User: The target is sulfurtransferase complex subunit TusC.

Target sequence: MKKIAIVITSPPHGTAKGREALDAALSLSDLNEVSLFFIGDGIYHLLPNQQPDKILARDYIVTFGVLELYDIEQCYICENDMINLPEGNRVIPVITLDQNTFSLKLHQSDHILTF

Starting minibinder: GDEEAAELIASEFRRVVSGGEESPSYQRFRERVERRVSRDFGRTANRVFGVAEVLVLLGQPELAQQIVDILISVNEENREFIERRFESILERVQ

Modelled complex:
Amino acid sequence: MKKIAIVITSPPHGTAKGREALDAALSLSDLNEVSLFFIGDGIYHLLPNQQPDKILARDYIVTFGVLELYDIEQCYICENDMINLPEGNRVIPVITLDQNTFSLKLHQSDHILTF
Amino acid sequence: GDEEAAELIASEFRRVVSGGEESPSYQRFRERVERRVSRDFGRTANRVFGVAEVLVLLGQPELAQQIVDILISVNEENREFIERRFESILERVQ
């Protein structure tokens, strides 16, 4: 069993990297301790879907919200990035860390996969 | 986009159930749901219903039923509520 850090830097739109990160997190969680790190444009994955005419309409979240069903609780955001998120509901709970603690947690990982 | 994410979710849950109820993947997921239910049934159920609705919209109601059955299996006391909510989802998508 390894500690796997999934670092999400890419925005939710215009790239497949978000769903690749989700796929990796779900797949690796069976045999490993998975933590997610949201930085930069990656933080916007934490916002609810605002397009009710799409397949993911309404209040529920199929994207990163699924992590809760997999009991993945180690989801981190740096406080420097937190100021860029609008107030309101998040798709999943996140733990806000100062920059030094965020970096320490990341470097304690056995493997870092960046998306 | 959202359609590819929905299909990824469907593929993952198909993997969870494909080996049957005795498979390690099924039992691990069931245990995860059970732990979440003990903390907050309402929030956990809403996540399950969200997945189920996506699966029904993708034309996979049998897979959706299997995922809902896992929720029922760890929370029999709310069986009727869970069944009614899933029936509502099925009716909405017709």

All structures and binding outcomes here are computed predictions, and none has been measured.

In the first round, is binding enhanced by changing the binder's Ile9 to Arg and Arg43 to Gln?

Model: No, predicted binding is greatly diminished. Ile9, in the binder's first helix, rests against target Val62 and Val66, a greasy patch ill suited to a charge. Arg43, in the third helix, forms a salt bridge with target Glu68 that neutral Gln cannot make. The variant has no reliable docked position, and either replacement could be responsible. The starting design remains the parent sequence.

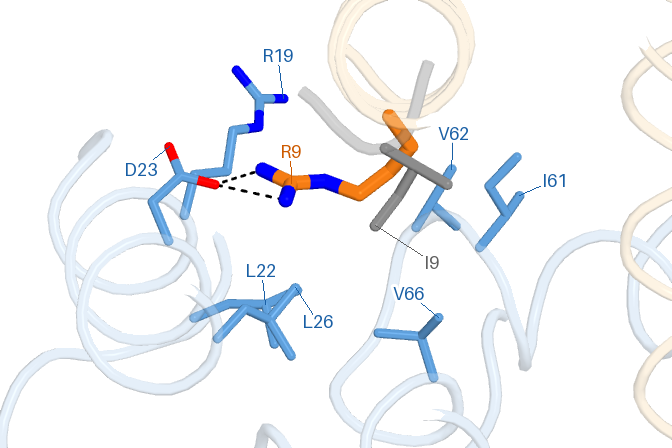
Ile9 to Arg near target Val62 and Val66, with the old side chain gray, the new one orange and target residues blue. These views use one predicted model apiece and draw its polar contacts as dashes; the text follows the consensus of the predictions, so the two can differ.

User: I only want variants that improve binding. Does Arg39 to Asn with Arg43 to Lys qualify?

Model: It doesn't; predicted binding goes down. Arg39, in the second helix, pairs with target Glu73, and Asn gives up that charge. Lys43 stays positive but is shorter than Arg and offers target Glu68 fewer hydrogen bonds. No convincing complex emerges, so the new contacts are unknown.

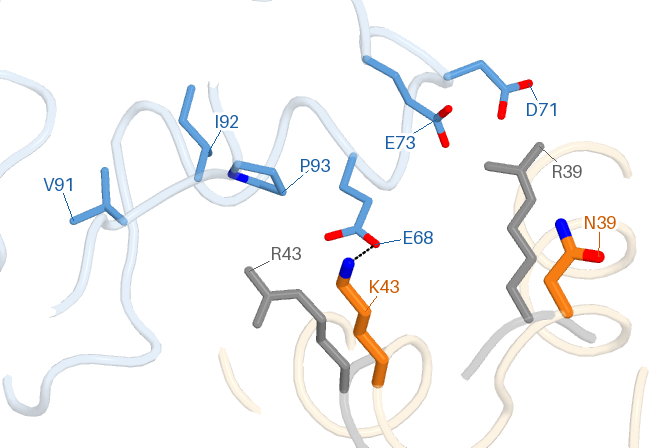
Arg43 to Lys and Arg39 to Asn, with target Glu68, Asp71 and Glu73.

User: With Arg32 to Glu and Gly50 to Ser, would the complex be more or less stable?

Model: Much less stable, by prediction. Arg32 in the second helix forms a salt bridge with target Asp30, lies against Tyr70 and Asp71, and hydrogen bonds to the backbone of Ser29 and Tyr70. Glu would probably be repelled there. Binder Gly50 only grazes the target, but with the variant's placement uncertain, Ser cannot be cleared.

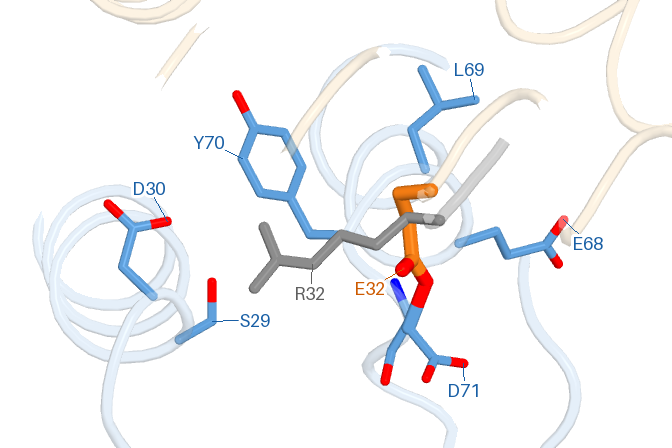
Arg32 to Glu among target Ser29, Asp30, Tyr70 and Asp71.

User: Explain what Glu12 to Asn and Ser23 to Gly do to binding.

Model: They greatly enhance predicted binding, and this variant becomes the parent sequence. In the first helix, Asn12 keeps Glu's contact with target Leu26 but drops its packing and hydrogen bond with Tyr70. Binder loop position 23 has no lasting target contact either way. Binder Ile9 now reaches target Leu22, and binder Ser25 hydrogen bonds to target Asp30. Shedding a negative charge near an acidic surface may help, though Gly23 could also contribute.

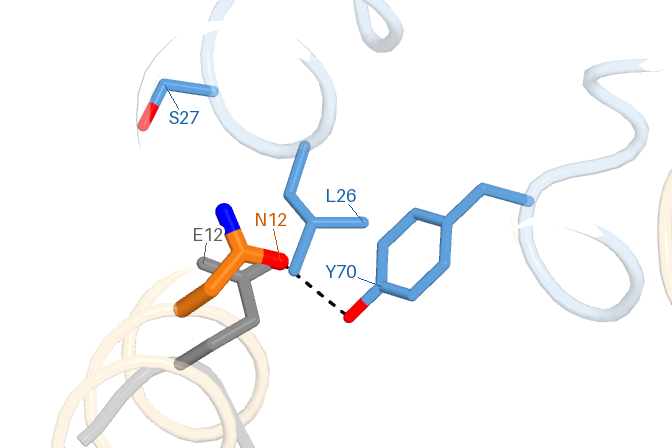
Glu12 to Asn beside target Leu26, Ser27 and Tyr70.

User: What would you expect from Asn12 to Glu together with Ile67 to Arg?

Model: Expect much weaker binding, with no dependable pose. Restoring Glu beside target Leu26 brings the negative charge back, which fits the previous round. However, the starting design docks with Glu12, so the other replacement may matter too. Ile67 in the fourth helix makes no regular target contact, and Arg there might disturb the binder's own fold.

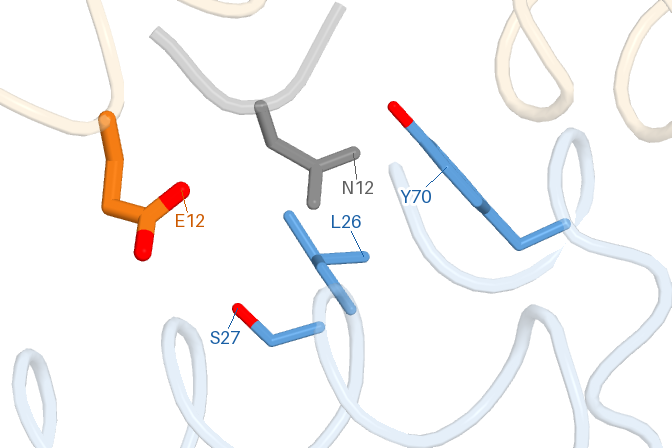
Asn12 to Glu near target Leu26, Ser27 and Tyr70, with the variant laid onto the earlier design's pose.

User: Is binding enhanced by Arg28 to Leu and Arg36 to Asp?

Model: No, it is diminished in the prediction, and the binder docks differently. Both sit in the second helix. Arg28 holds target Asp30 by a salt bridge and a backbone hydrogen bond, whereas Leu only brushes it. Arg36 pairs with target Glu68, Asp71 and Glu73, while Asp36 instead packs against and hydrogen bonds to Tyr70. Losing two positive charges facing these acids plausibly explains the shift.

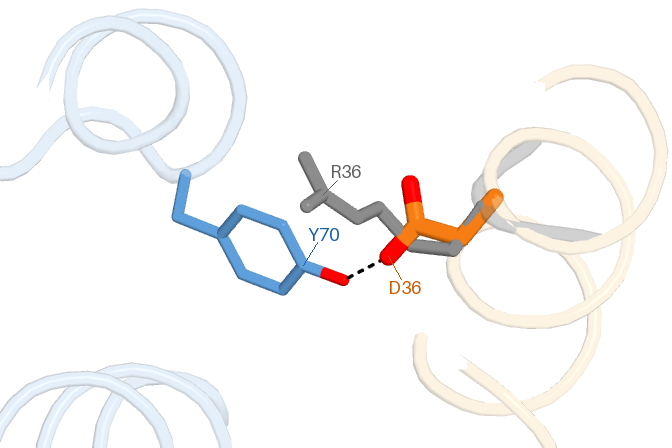
Arg36 to Asp beside target Tyr70, with the old binder laid onto the new pose.

User: Does Leu8 to Trp with Gly50 to Phe qualify as an improvement?

Model: It doesn't; predicted binding falls sharply. Leu8 in the first helix fits against target Arg19 and Asp23, and Gly50 in the third skims target Ile61. Both replacements add large rings that may not fit, but the model cannot place this variant with confidence, so crowding is only an inference.

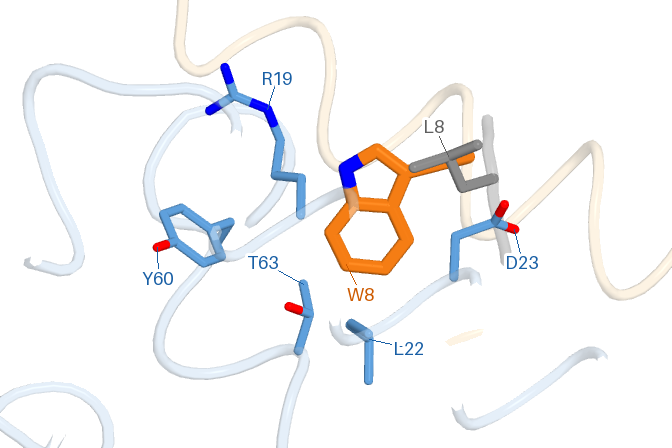
Leu8 to Trp near target Arg19, Leu22 and Asp23.

User: Would Phe13 to Lys and Val48 to Tyr make the complex more or less stable?

Model: Far less stable, as modelled, and the binder shifts position. Phe13 in the first helix lightly touches target Tyr70, while Lys13 finds Asp30 and the Ser27 backbone. Val48 in the third helix sits against target Leu69, but Tyr48 only grazes Asp30 and Tyr70. A new salt bridge apparently cannot make up for disturbing these hydrophobic positions.

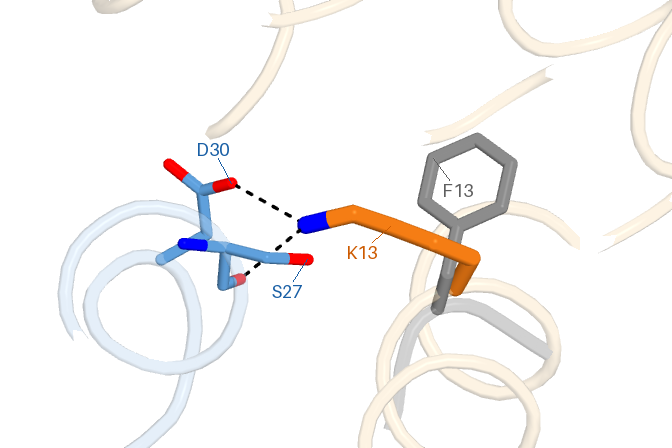
Phe13 to Lys with target Ser27 and Asp30, with the old binder laid onto the new pose.

User: What do Ala5 to Glu and Ser11 to Arg do to binding?

Model: They enhance predicted binding, and both join the parent sequence. In the first helix, Glu5 lies against target Arg19 as Ala did, now with a complementary charge, though without a salt bridge. Ser11 has no consistent partner, whereas Arg11 forms a salt bridge with target Asp23. Binder Leu8 gains contact with target Leu22 as binder Ile9 loses it. The new charge pair is a likely contributor, but its effect is not isolated.

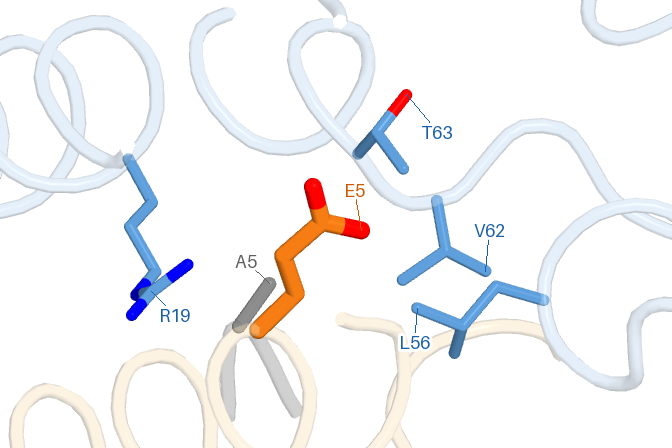
Ala5 to Glu near target Arg19, Leu56, Val62 and Thr63.

User: What should I expect from Arg47 to Asn and Gln66 to Thr?

Model: Expect weaker binding, likely. Arg47 in the third helix lies along target Gly65 and Leu69, pairs with Glu68 and hydrogen bonds to the backbone of Gly65 and Val91. The shorter, neutral Asn manages only a hydrogen bond to Glu68 and contact with Leu69. Binder position 66 stays clear of the target, so the lost reach and charge at 47 are the more probable cause.

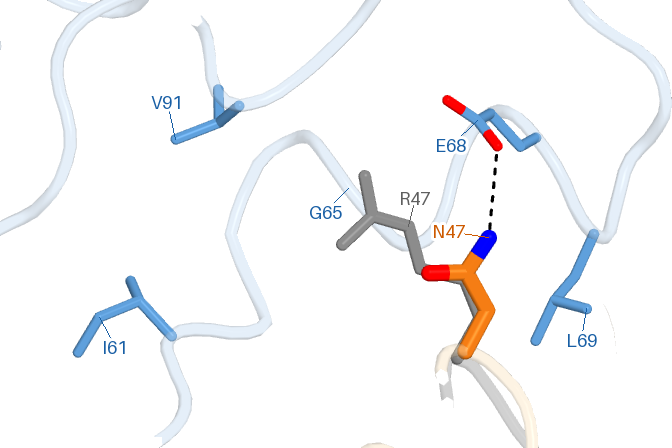
Arg47 to Asn among target Gly65, Glu68, Leu69 and Val91.

User: Is binding enhanced by Glu5 to Ala and Arg15 to Glu?

Model: No, computed binding is diminished. Ala5 only skims target Arg19, which Glu5 rests against. Arg15, further along the first helix, hydrogen bonds to the backbone of target Leu26 and touches Ser27, while Glu15 holds on to nothing. Reversing that charge near the target's acids may add to the cost.

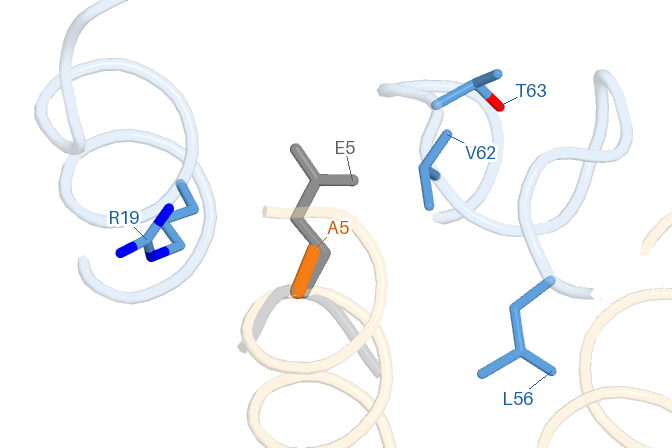
Glu5 to Ala near target Arg19, Val62 and Thr63.

User: Would Arg43 to Asp with Val51 to Thr make the cut?

Model: It wouldn't; predicted binding drops steeply. Asp43 turns the salt bridge with target Glu68 into two negative charges close together, and binder Arg36 loses its bridge to target Asp71. Thr51, like Val, only brushes target Val66 and Leu69. Repulsion is the likelier explanation. Gln, Lys and Asp at 43 all appear in losing variants, although never alone.

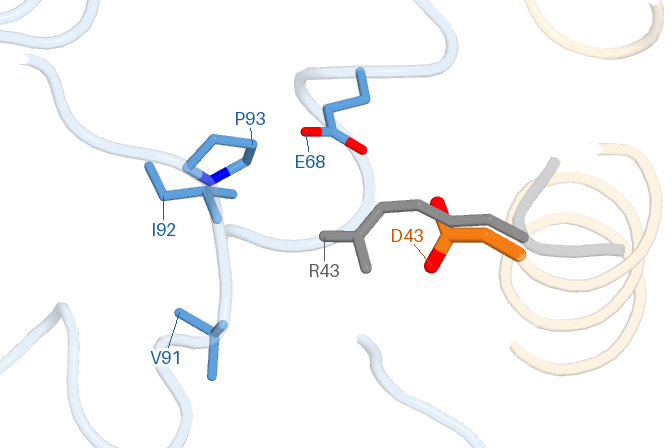
Arg43 to Asp beside target Glu68, Val91, Ile92 and Pro93.

User: Is the complex more or less stable with Arg11 to His and Phe49 to Leu?

Model: Much less stable, according to the prediction. His11, shorter and mostly neutral, scarcely reaches target Asp23, so the salt bridge disappears. That supports a role for Arg11. Position 49 in the third helix has no persistent target contact with either residue, but shrinking it might loosen the binder's own packing.

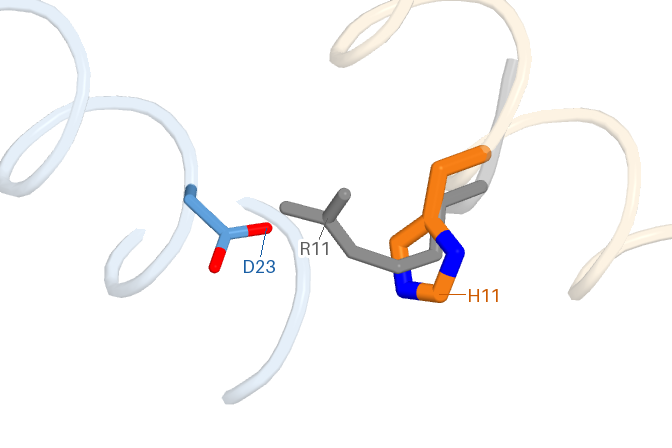
Arg11 to His opposite target Asp23.

User: Explain the effect of Arg28 to His and Leu57 to Val.

Model: They impair modelled binding. His28 hydrogen bonds to target Asp30 and its backbone but lacks Arg's salt bridge. Val57 in the third helix still meets target Ile55, as Leu does. As with Leu28 earlier, the missing positive charge may be what matters.

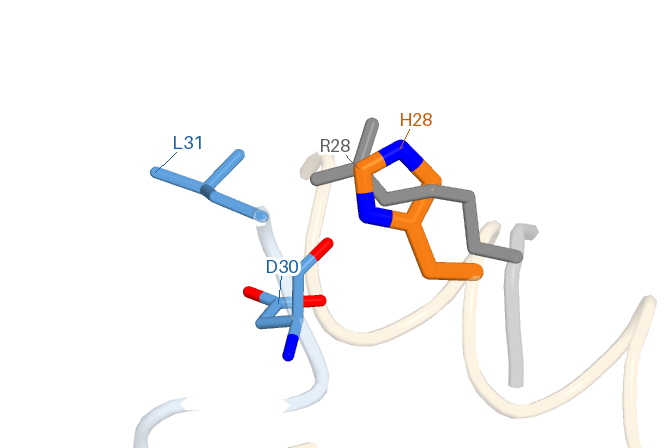
Arg28 to His beside target Asp30 and Leu31.

User: What would you expect with Gly1 to Gln and Arg47 to His?

Model: Expect weaker binding, probably. The binder's first residue only grazes the target near Arg19 in either form. His47 touches target Glu68 and Leu69 and hydrogen bonds to Glu68, but loses the salt bridge and both backbone bonds. Asn shows the same losses, suggesting that this site needs Arg's length and charged tip.

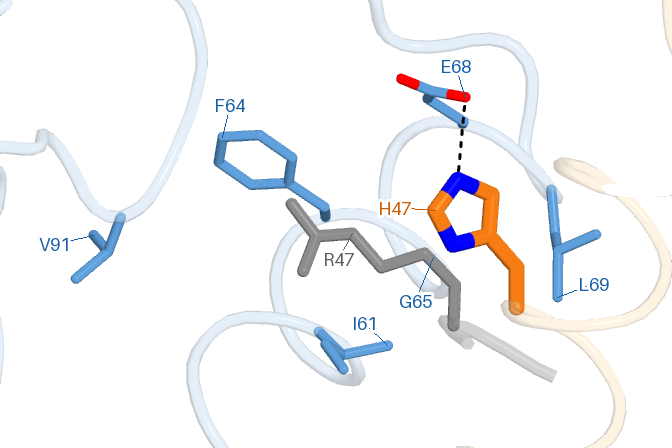
Arg47 to His among target Gly65, Glu68, Leu69 and Val91.

User: Do Asp2 to Ile and Arg32 to Leu enhance binding?

Model: No, predicted binding is greatly diminished. Ile2 keeps Asp's contact with target Leu56. Leu32 settles against target Tyr70 but cannot donate Arg's hydrogen bonds to the backbone of Ser29 and Asp30. Binder Asn12 and Arg15 also lose hydrogen bonds, to target Asp23 and Leu26 respectively. Together with the Glu32 variant, this suggests that the site wants a positive hydrogen bond donor.

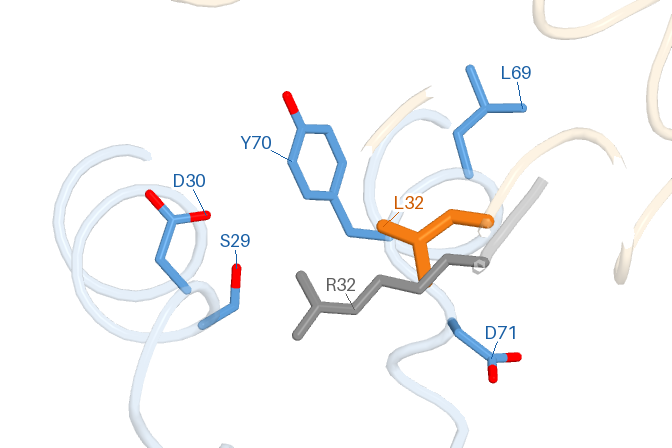
Arg32 to Leu among target Ser29, Asp30, Tyr70 and Asp71.

User: Does Ser25 to Asn with Val51 to Phe qualify as a gain?

Model: It doesn't; computed binding goes down. Asn25, in the second helix, loses Ser's hydrogen bond to target Asp30, and binder Arg28 and Arg32 each lose a bond to that residue too. Phe51 packs against target Ile61 and Leu69 more than Val does, but binder Val48 loses Leu69. The added bulk seemingly does not repay the weakened network around Asp30.

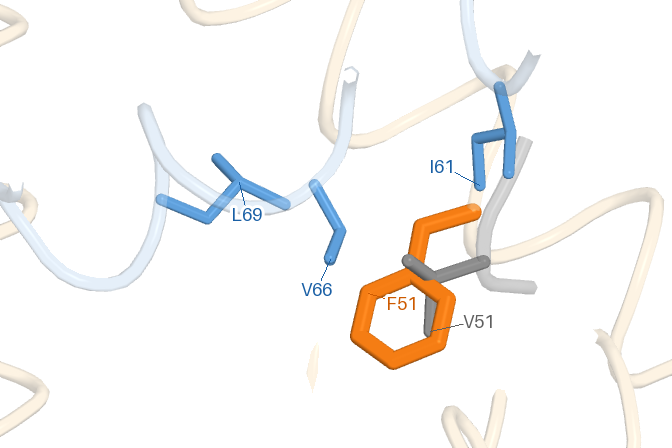
Val51 to Phe near target Ile61, Val66 and Leu69.

User: Would Leu8 to Glu and Arg15 to Gln leave the complex more or less stable?

Model: Far less stable, the prediction says. Glu8 still touches target Arg19 but loses Leu22 and puts a negative charge beside Asp23, which also loses its hydrogen bond from binder Asn12. Gln15, like Glu15, fails to keep Arg's contacts with target Leu26 and Ser27. Both replacements plausibly contribute.

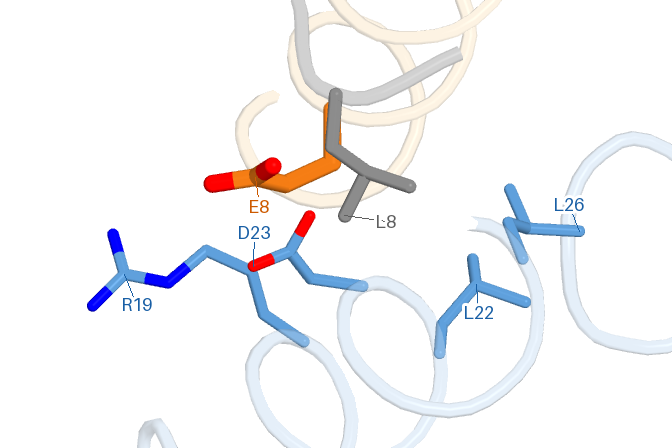
Leu8 to Glu among target Arg19, Leu22, Asp23 and Leu26.

User: Which design comes out best overall?

Model: The parent sequence from round nine, which carries Ala5 to Glu, Ser11 to Arg, Glu12 to Asn and Ser23 to Gly. It is predicted to bind far better than the start, with a confidently modelled interface.

Final sequence: GDEEEAELIARNFRRVVSGGEEGPSYQRFRERVERRVSRDFGRTANRVFGVAEVLVLLGQPELAQQIVDILISVNEENREFIERRFESILERVQ

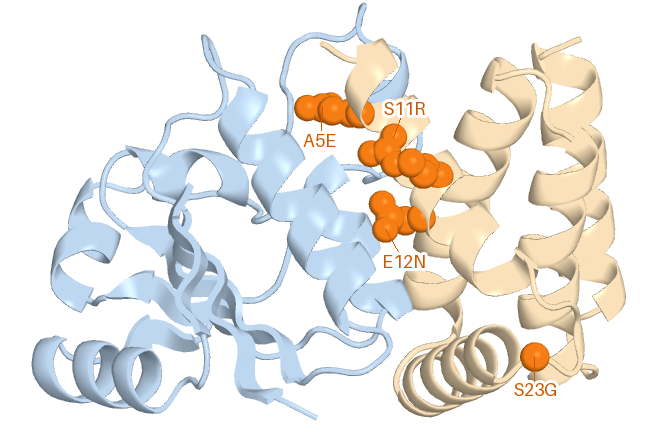
The whole final complex, with the target pale blue, the binder pale orange and side chains that differ from the start as orange spheres.

User: What does this target want from a binder?

Model: The predictions favor long, positive side chains facing its acids. Binder Arg11 pairs with target Asp23, Arg28 with Asp30, Arg35, Arg36 and Arg39 with Asp71 or Glu73, and Arg43 and Arg47 with Glu68. Binder Arg15, Arg32 and Arg47 also bond to the target's backbone, which the shorter substitutes fail to do. Small neutral polar residues suit binder positions 12 and 25, with Asn near target Asp23 and Ser27, and Ser at Asp30.

They also favor keeping the hydrophobic contacts: binder Leu8 on target Leu22, Val16 and Phe29 on Tyr70, Val48 on Leu69, Val54 on Val62 and Leu57 on Ile55. Glu is accommodated at binder position 5, beside target Arg19.

They argue against negative charge at binder positions 8, 12, 15, 32, 36 and 43, against shortening the interface arginines, and against bulky rings at 8, 48, 50 and 51. Because every round pairs two replacements, each single-position preference remains an inference.